# A nanobody against the carrier domain of AmbE: effects of single swaps at the interface

The surface covered by the binder lies on the helices of a small carrier domain, with a few loop residues at its edge. One part is greasy, formed by target residues F28, A29, L36, L37, V39, L55 and L58. Around it lie polar and charged groups: target H34, Q40 and Q59, and the basic residues R16, R46 and R47. A binder therefore meets nonpolar patches bordered by positive charge.

The target is the carrier domain of AmbE, an antimetabolite synthetase from *Pseudomonas aeruginosa*. The binder is a nanobody, numbered sequentially along the chain shown rather than by an antibody scheme. Every structure and every gain, loss or tie described here was computed; none was measured, and whether any of these designs binds is unknown.

Target sequence: AEDSVELRRVLKVLSRVLGRPLAADQGFASAGGHSLLGVQAIAELRRLTGRQLSLGLLQGDPDAREVVRRCHAAD

Starting nanobody: QVQLVESGGGLVQAGGSLRLSCAASGSISRYNIMGWYRQAPGKERELVAAINSGGSTNYADSVKGRFTISRDNAKNTVYLQMNSLKPEDTAVYYCNFLNFRSEDWWSDATDYWGKGTPVTVSS

In silico complex, binder last:
Amino acid sequence: AEDSVELRRVLKVLSRVLGRPLAADQGFASAGGHSLLGVQAIAELRRLTGRQLSLGLLQGDPDAREVVRRCHAAD
Amino acid sequence: QVQLVESGGGLVQAGGSLRLSCAASGSISRYNIMGWYRQAPGKERELVAAINSGGSTNYADSVKGRFTISRDNAKNTVYLQMNSLKPEDTAVYYCNFLNFRSEDWWSDATDYWGKGTPVTVSS
């Protein structure tokens, strides 16, 4: 199965939260993300994936591809 | 450990108002985020509003202009003023406390949740 659909969904969430388009290789914090936006992003990603995600998922300024990988590893 | 005590829920007519409160006690970090989530039957829990210790806020789009989150740092209490209530606001509302051990929020936040307070908005 391809990751492109999941990547698009994650990019849509992160871009909406940031208020601007996020490139797939651009980090959340580098694009202007901060703790309140991170809380919002995690809440939306929980709904999207059904997984028990924490704010730590956004540690280290991940880009959307890394976020997808971390969502798969979460539980 | 952080304990959360919610109050203020209940039954209200559409168009009415409610004010929720949540008092946090225990090991309260200088850096924290308090918030309100809600969960309606058969739906996923969703963020309603959040506020950091400096007073900055964000809101779900569905509640902007109707709900106001505020906090009293001396009492470690968060409030949700809910105005112009609609039947679709019916849910169990949960207080959330996110305790950061340091300024680096990326690495060591701890989540705490209240028991939830039911809100029913009748048509």

In the starting model, binder I33 (CDR1) sat against target S35, L36 and V39, and framework L47 lay on V39, Q40 and A43. Framework E46 paired with target R47. N58 in CDR2 met L36 and Q40. CDR3 supplied L98, F100, W105 and W106 to the greasy part, and D111 formed a salt bridge with R46. Each variant below was compared with the parent, the best design up to that point.

## W106->G

This swap replaced a CDR3 tryptophan with glycine. Predicted affinity for the W106->G variant went down by a large margin, and the parent was kept. W106 had covered target F28, A29, L58 and Q59, whereas the model of the variant gave no reliable placement for G106. Glycine has no side chain, so the loss of a large aromatic surface over F28 and L58 probably explains the drop.

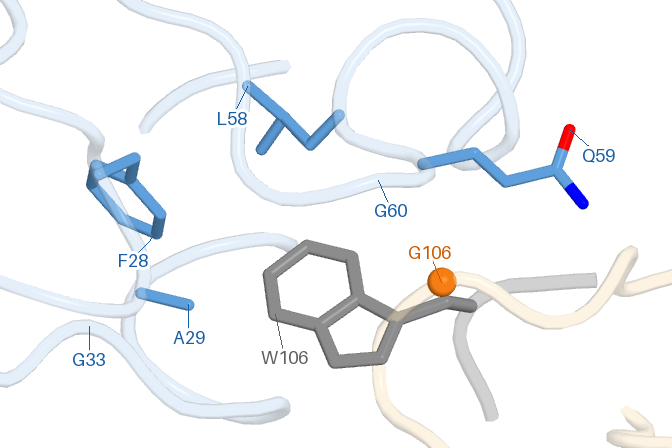
W106->G, with the old side chain in gray, the new residue in orange and target residues F28, A29, G33, L58, Q59 and G60 in blue. The close-ups each come from a single predicted structure, whose polar contacts are dashed; a bond that most other predictions lack is treated as absent in the text.

## I33->R

Here a nonpolar CDR1 residue became a long, positively charged one. The I33->R variant was predicted to lose much of its affinity for the target, and the parent was kept. I33 had rested against target S35, L36 and V39; R33 had no dependable modelled position. A likely reason is that a charged group is a poor replacement for isoleucine beside L36 and V39.

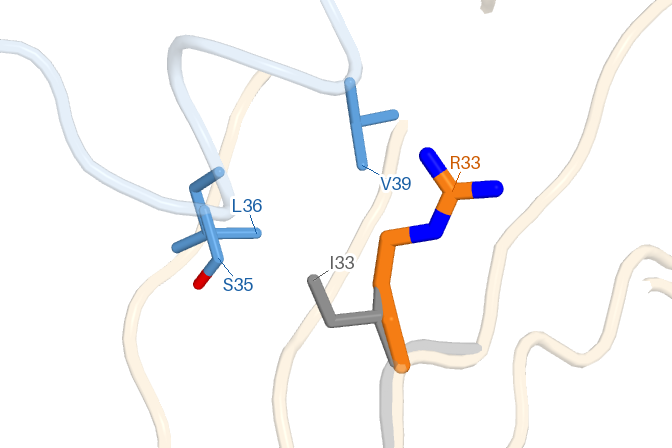
I33->R, with the variant laid onto the earlier design's pose, near target residues S35, L36 and V39.

## S107->W

This swap put a tryptophan in CDR3, directly after W106. The computed ranking placed S107->W above the parent, and it became the new parent. S107 had made only slight contact with target Q59. W107 covered Q59, and its backbone hydrogen-bonded to the backbone of G56. The neighbors also rearranged: contacts with H34, S35 and L55 passed from W105 to W106. The added aromatic surface may account for the gain, though this shift means the new side chain cannot be given all the credit.

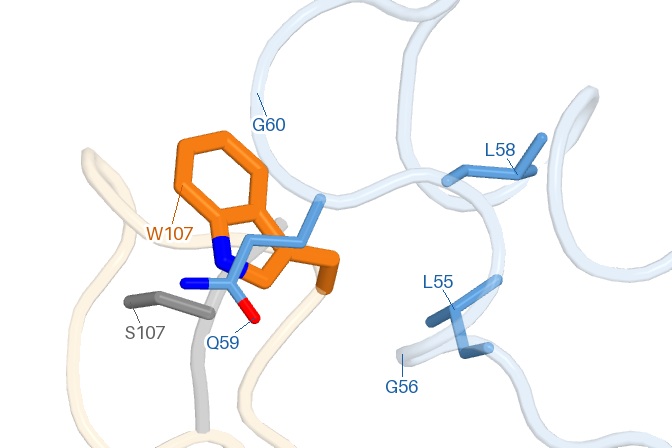
S107->W, with the old binder laid onto the new pose, near target residues L55, G56, L58, Q59 and G60.

## N58->R

At the end of CDR2, a short polar side chain was exchanged for a long basic one. Following N58->R, predicted binding to the target was enhanced, and the variant became the parent. N58 had touched L36, with hydrogen bonds to that residue's backbone and to Q40. R58 lay across L36, L37 and Q40. The listed hydrogen bonds were gone, but the longer side chain covered more of the target, which is the probable source of the improvement.

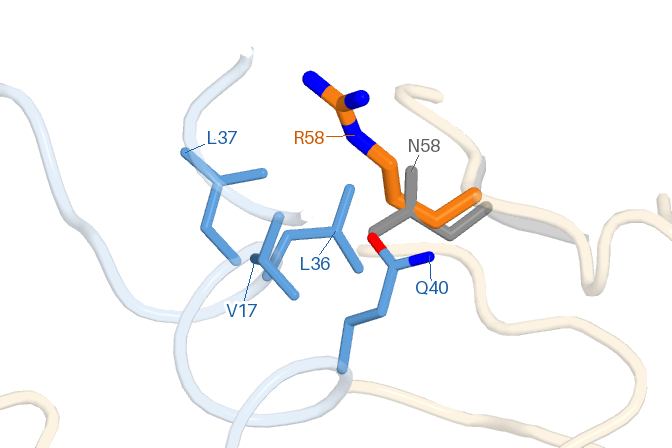
N58->R beside target residues V17, L36, L37 and Q40.

## W107->G

This swap removed the tryptophan introduced at position 107, leaving glycine rather than the original serine. Predicted affinity for the W107->G variant went down, and the parent was kept. W107 had covered target Q59 and held a backbone hydrogen bond with G56; G107 only grazed both residues. The result suggests that the bulky aromatic side chain was useful here.

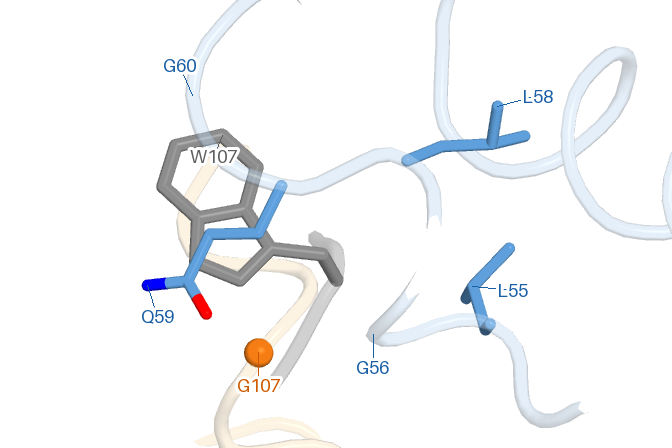
W107->G near target residues L55, G56, L58, Q59 and G60.

## D111->E

Near the end of CDR3, one acidic residue replaced another that was longer by one carbon. The D111->E variant was predicted to gain affinity for the target, and it became the parent. D111 had paired with target R46 in the starting model but no longer held a steady contact in this parent. E111 formed a salt bridge with R46. The charge was unchanged, so the extra reach of glutamate is the likely advantage.

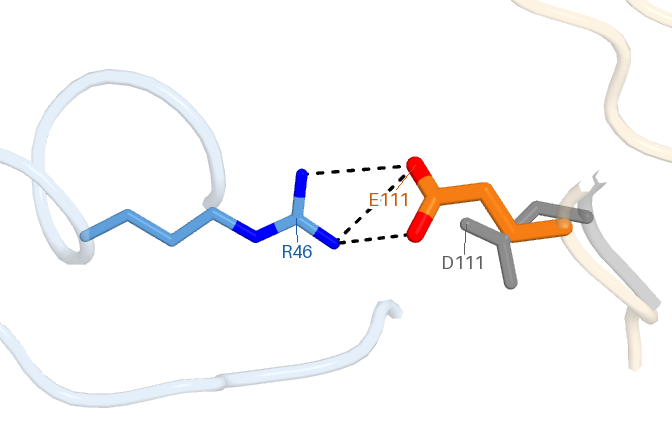
D111->E beside target residue R46.

## S56->I

This swap placed a larger, nonpolar side chain in CDR2. The computed ranking put S56->I level with the parent, which was kept. S56 had only brushed target L36, while I56 rested firmly against it, and framework Y37 gained contact with A43. The contacts do not explain why these additions brought no predicted benefit.

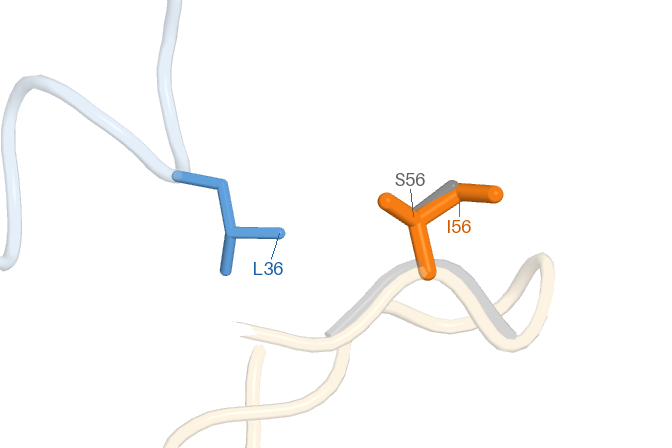
S56->I beside target residue L36.

## W107->G, with E111 in place

The same tryptophan-to-glycine swap was made in the newer parent, which carried E111. Following W107->G, predicted binding to the target was again reduced, and the parent was kept. The backbone hydrogen bond with target G56 was lost, and G107 had only a marginal contact with Q59. W106 moved onto Q59, but that evidently did not make up for the missing aromatic bulk.

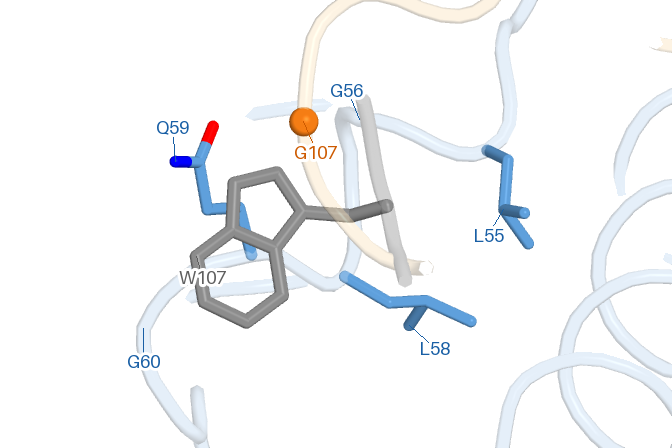
W107->G in the E111 parent, near target residues L55, G56, L58, Q59 and G60.

## E111->V

This swap exchanged the acidic residue at position 111 for a nonpolar one. Predicted affinity for the E111->V variant went down, and the parent was kept. E111 had formed a salt bridge with target R46; V111 made no lasting contact. Framework E46 also lost its contact and salt bridge with R47, and L47 lost its contact with Q40. Valine cannot pair with a basic residue, which probably contributed, but the wider losses may have mattered too.

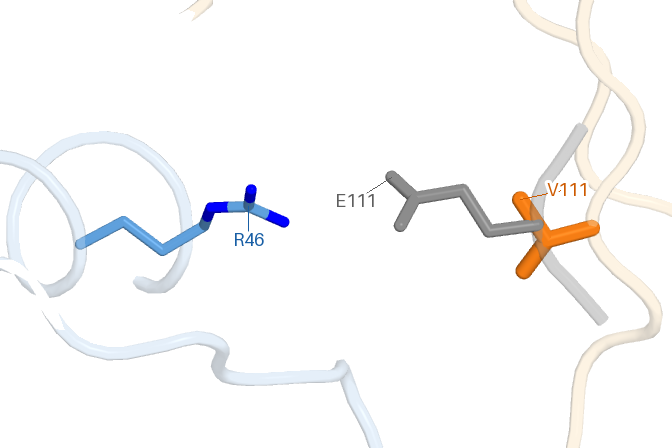
E111->V beside target residue R46.

## W106->R

Position 106 was revisited, this time with arginine and with W107 next to it. The W106->R variant was predicted to keep the affinity of the parent, which was retained. W106 had covered target F28, H34, S35, L55 and L58, whereas R106 only skimmed S35 and L55. W107 took up contacts with F28 and H34, and Y37 gained one with A43, while E46 lost its salt bridge with R47. The neighboring tryptophan may have compensated for the missing one. It was absent when W106->G was tried, so the two results need not conflict.

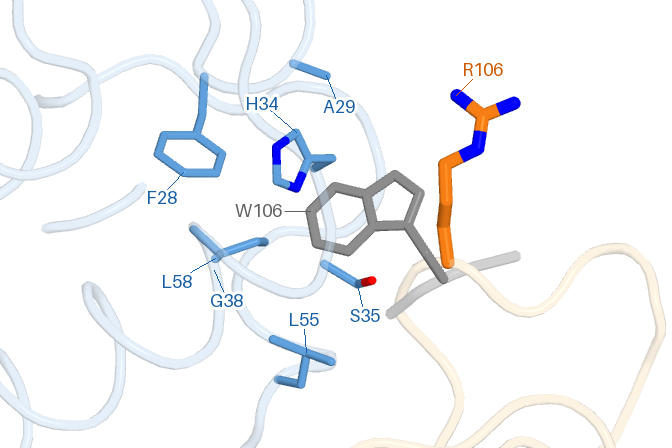
W106->R near target residues F28, A29, H34, S35, G38, L55 and L58.

## R58->K

This swap kept the positive charge in CDR2 but changed the group carrying it. The computed ranking placed R58->K level with the parent, which was kept. R58 had touched L36, L37 and Q40, with hydrogen bonds to Q40 and to the backbone of V17. K58 kept only the contacts with L36 and Q40. Lysine is also long and basic, and that similarity may be why the lost contacts carried no predicted cost.

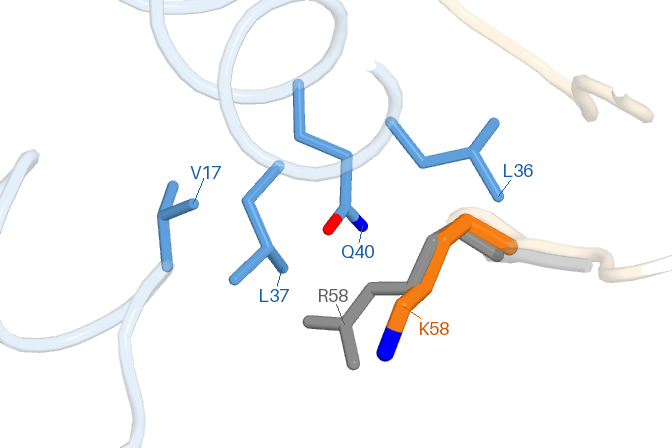
R58->K beside target residues V17, L36, L37 and Q40.

## A50->P

At the start of CDR2, alanine gave way to the more rigid proline. Following A50->P, predicted binding to the target was unaltered, and the parent was kept. A50 had lightly touched target L36 and V39; P50 sat more fully on L36. Elsewhere, E46 lost its salt bridge with R47. A small gain and a loss may have offset each other, though the contacts cannot settle this.

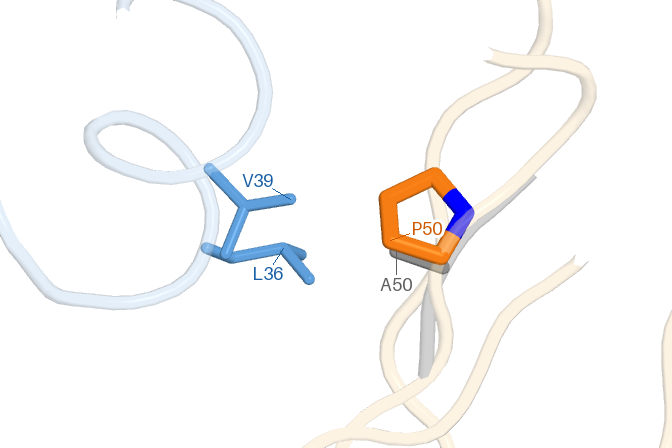
A50->P beside target residues L36 and V39.

## S56->N

This swap tested a larger polar side chain at position 56. Predicted affinity for the S56->N variant stayed the same, and the parent was kept. Both the old serine and the new asparagine made only fleeting contact with target L36, so little changed at the interface.

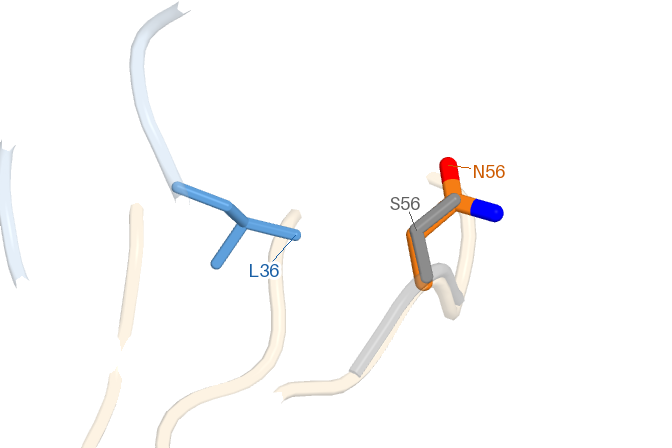
S56->N beside target residue L36.

## Y59->F

Here a CDR2 tyrosine lost its hydroxyl group and kept its aromatic ring. The Y59->F variant was predicted to match the parent in affinity, and the parent was kept. Both side chains lay at the margin of target Q40, which suggests that the hydroxyl contributed little to binding.

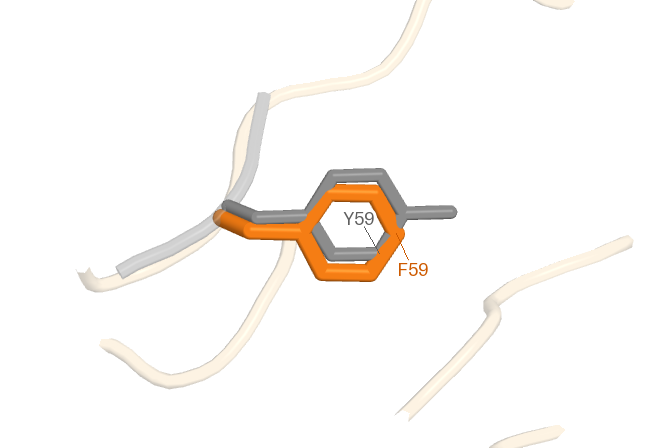
Y59->F, with no target residue close enough to be drawn.

## T57->F

This swap introduced a large aromatic side chain in CDR2. The computed ranking put T57->F level with the parent, which was kept. F57 approached target L36 no more closely than T57 had, so its added bulk apparently found no useful surface.

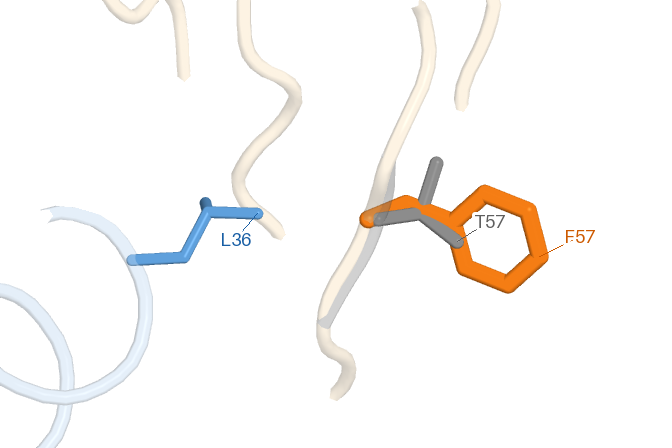
T57->F beside target residue L36.

## S56->M

Position 56 now received a long, flexible nonpolar side chain. Following S56->M, predicted binding to the target was unaltered, and the parent was kept. M56, like S56, had only slight contact with target L36, in keeping with the flat result.

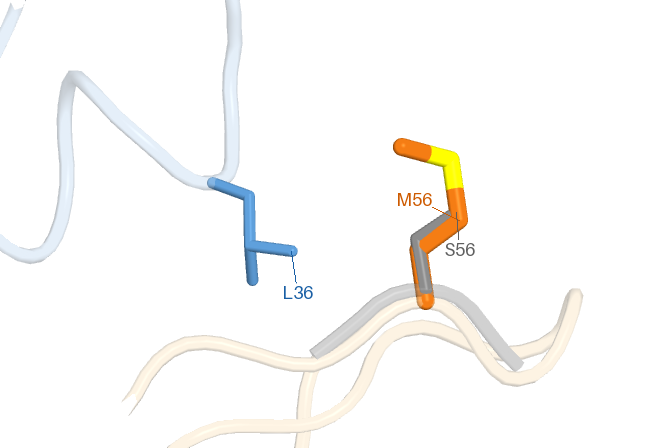
S56->M beside target residue L36.

## I51->V

This swap shortened a nonpolar CDR2 side chain by one carbon. Predicted affinity for the I51->V variant stayed the same, and the parent was kept. Both residues stood at the fringe of target L36, and so small a change there would be expected to matter little.

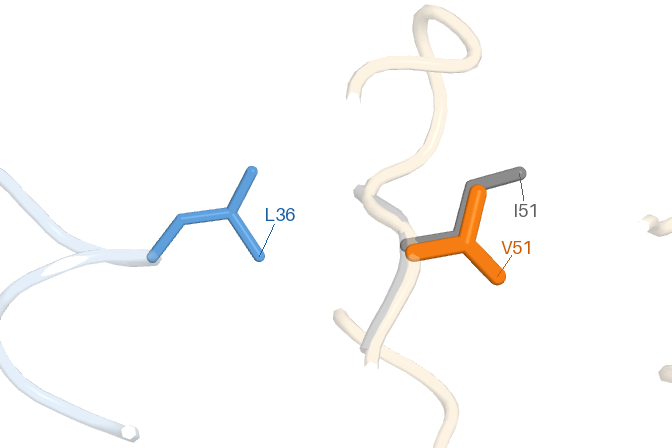
I51->V beside target residue L36.

## The final design

The best design carried three swaps relative to the start: N58->R, S107->W and D111->E. It was predicted to bind far better than the starting nanobody, and its modelled interface was confident.

Final nanobody: QVQLVESGGGLVQAGGSLRLSCAASGSISRYNIMGWYRQAPGKERELVAAINSGGSTRYADSVKGRFTISRDNAKNTVYLQMNSLKPEDTAVYYCNFLNFRSEDWWWDATEYWGKGTPVTVSS

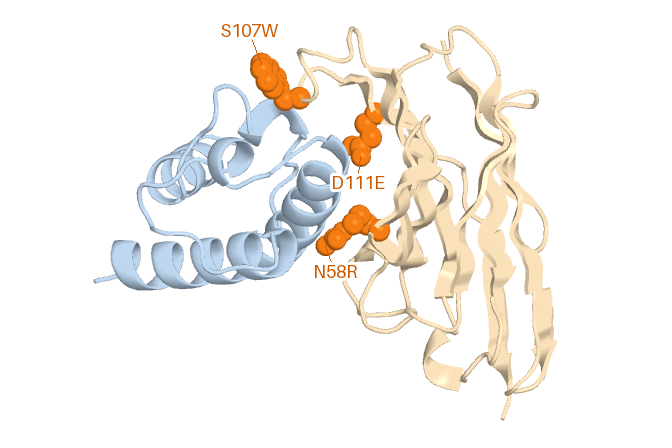
The whole final complex, with the target in pale blue, the binder in pale orange and the side chains that differ from the start shown as orange spheres.

## What this target wants from a binder

The predictions favor a nonpolar residue at binder position 33, where isoleucine meets target S35, L36 and V39; arginine, the only alternative tried, was far worse. They also favor aromatic bulk in CDR3. At position 107, tryptophan outranked serine, and glycine was worse in two parents. Position 106 is less clear-cut: glycine was heavily penalized without W107 nearby, yet arginine was tolerated with it. The safer reading is that at least one tryptophan should cover the area around F28 and H34.

Charge appears useful at the rim. Position 111 favors an acidic side chain long enough to reach target R46: glutamate outranked aspartate, and valine was worse, although other contacts changed with it. Position 58 favors a long basic side chain across L36 and Q40, with arginine and lysine about equal.

CDR2 positions 50, 51, 56, 57 and 59 offered no predicted gain from the swaps tried, even when a new side chain made firmer contact with L36. What the predictions advise against is a positive charge at position 33, glycine at position 107, and the loss of the acidic group facing R46.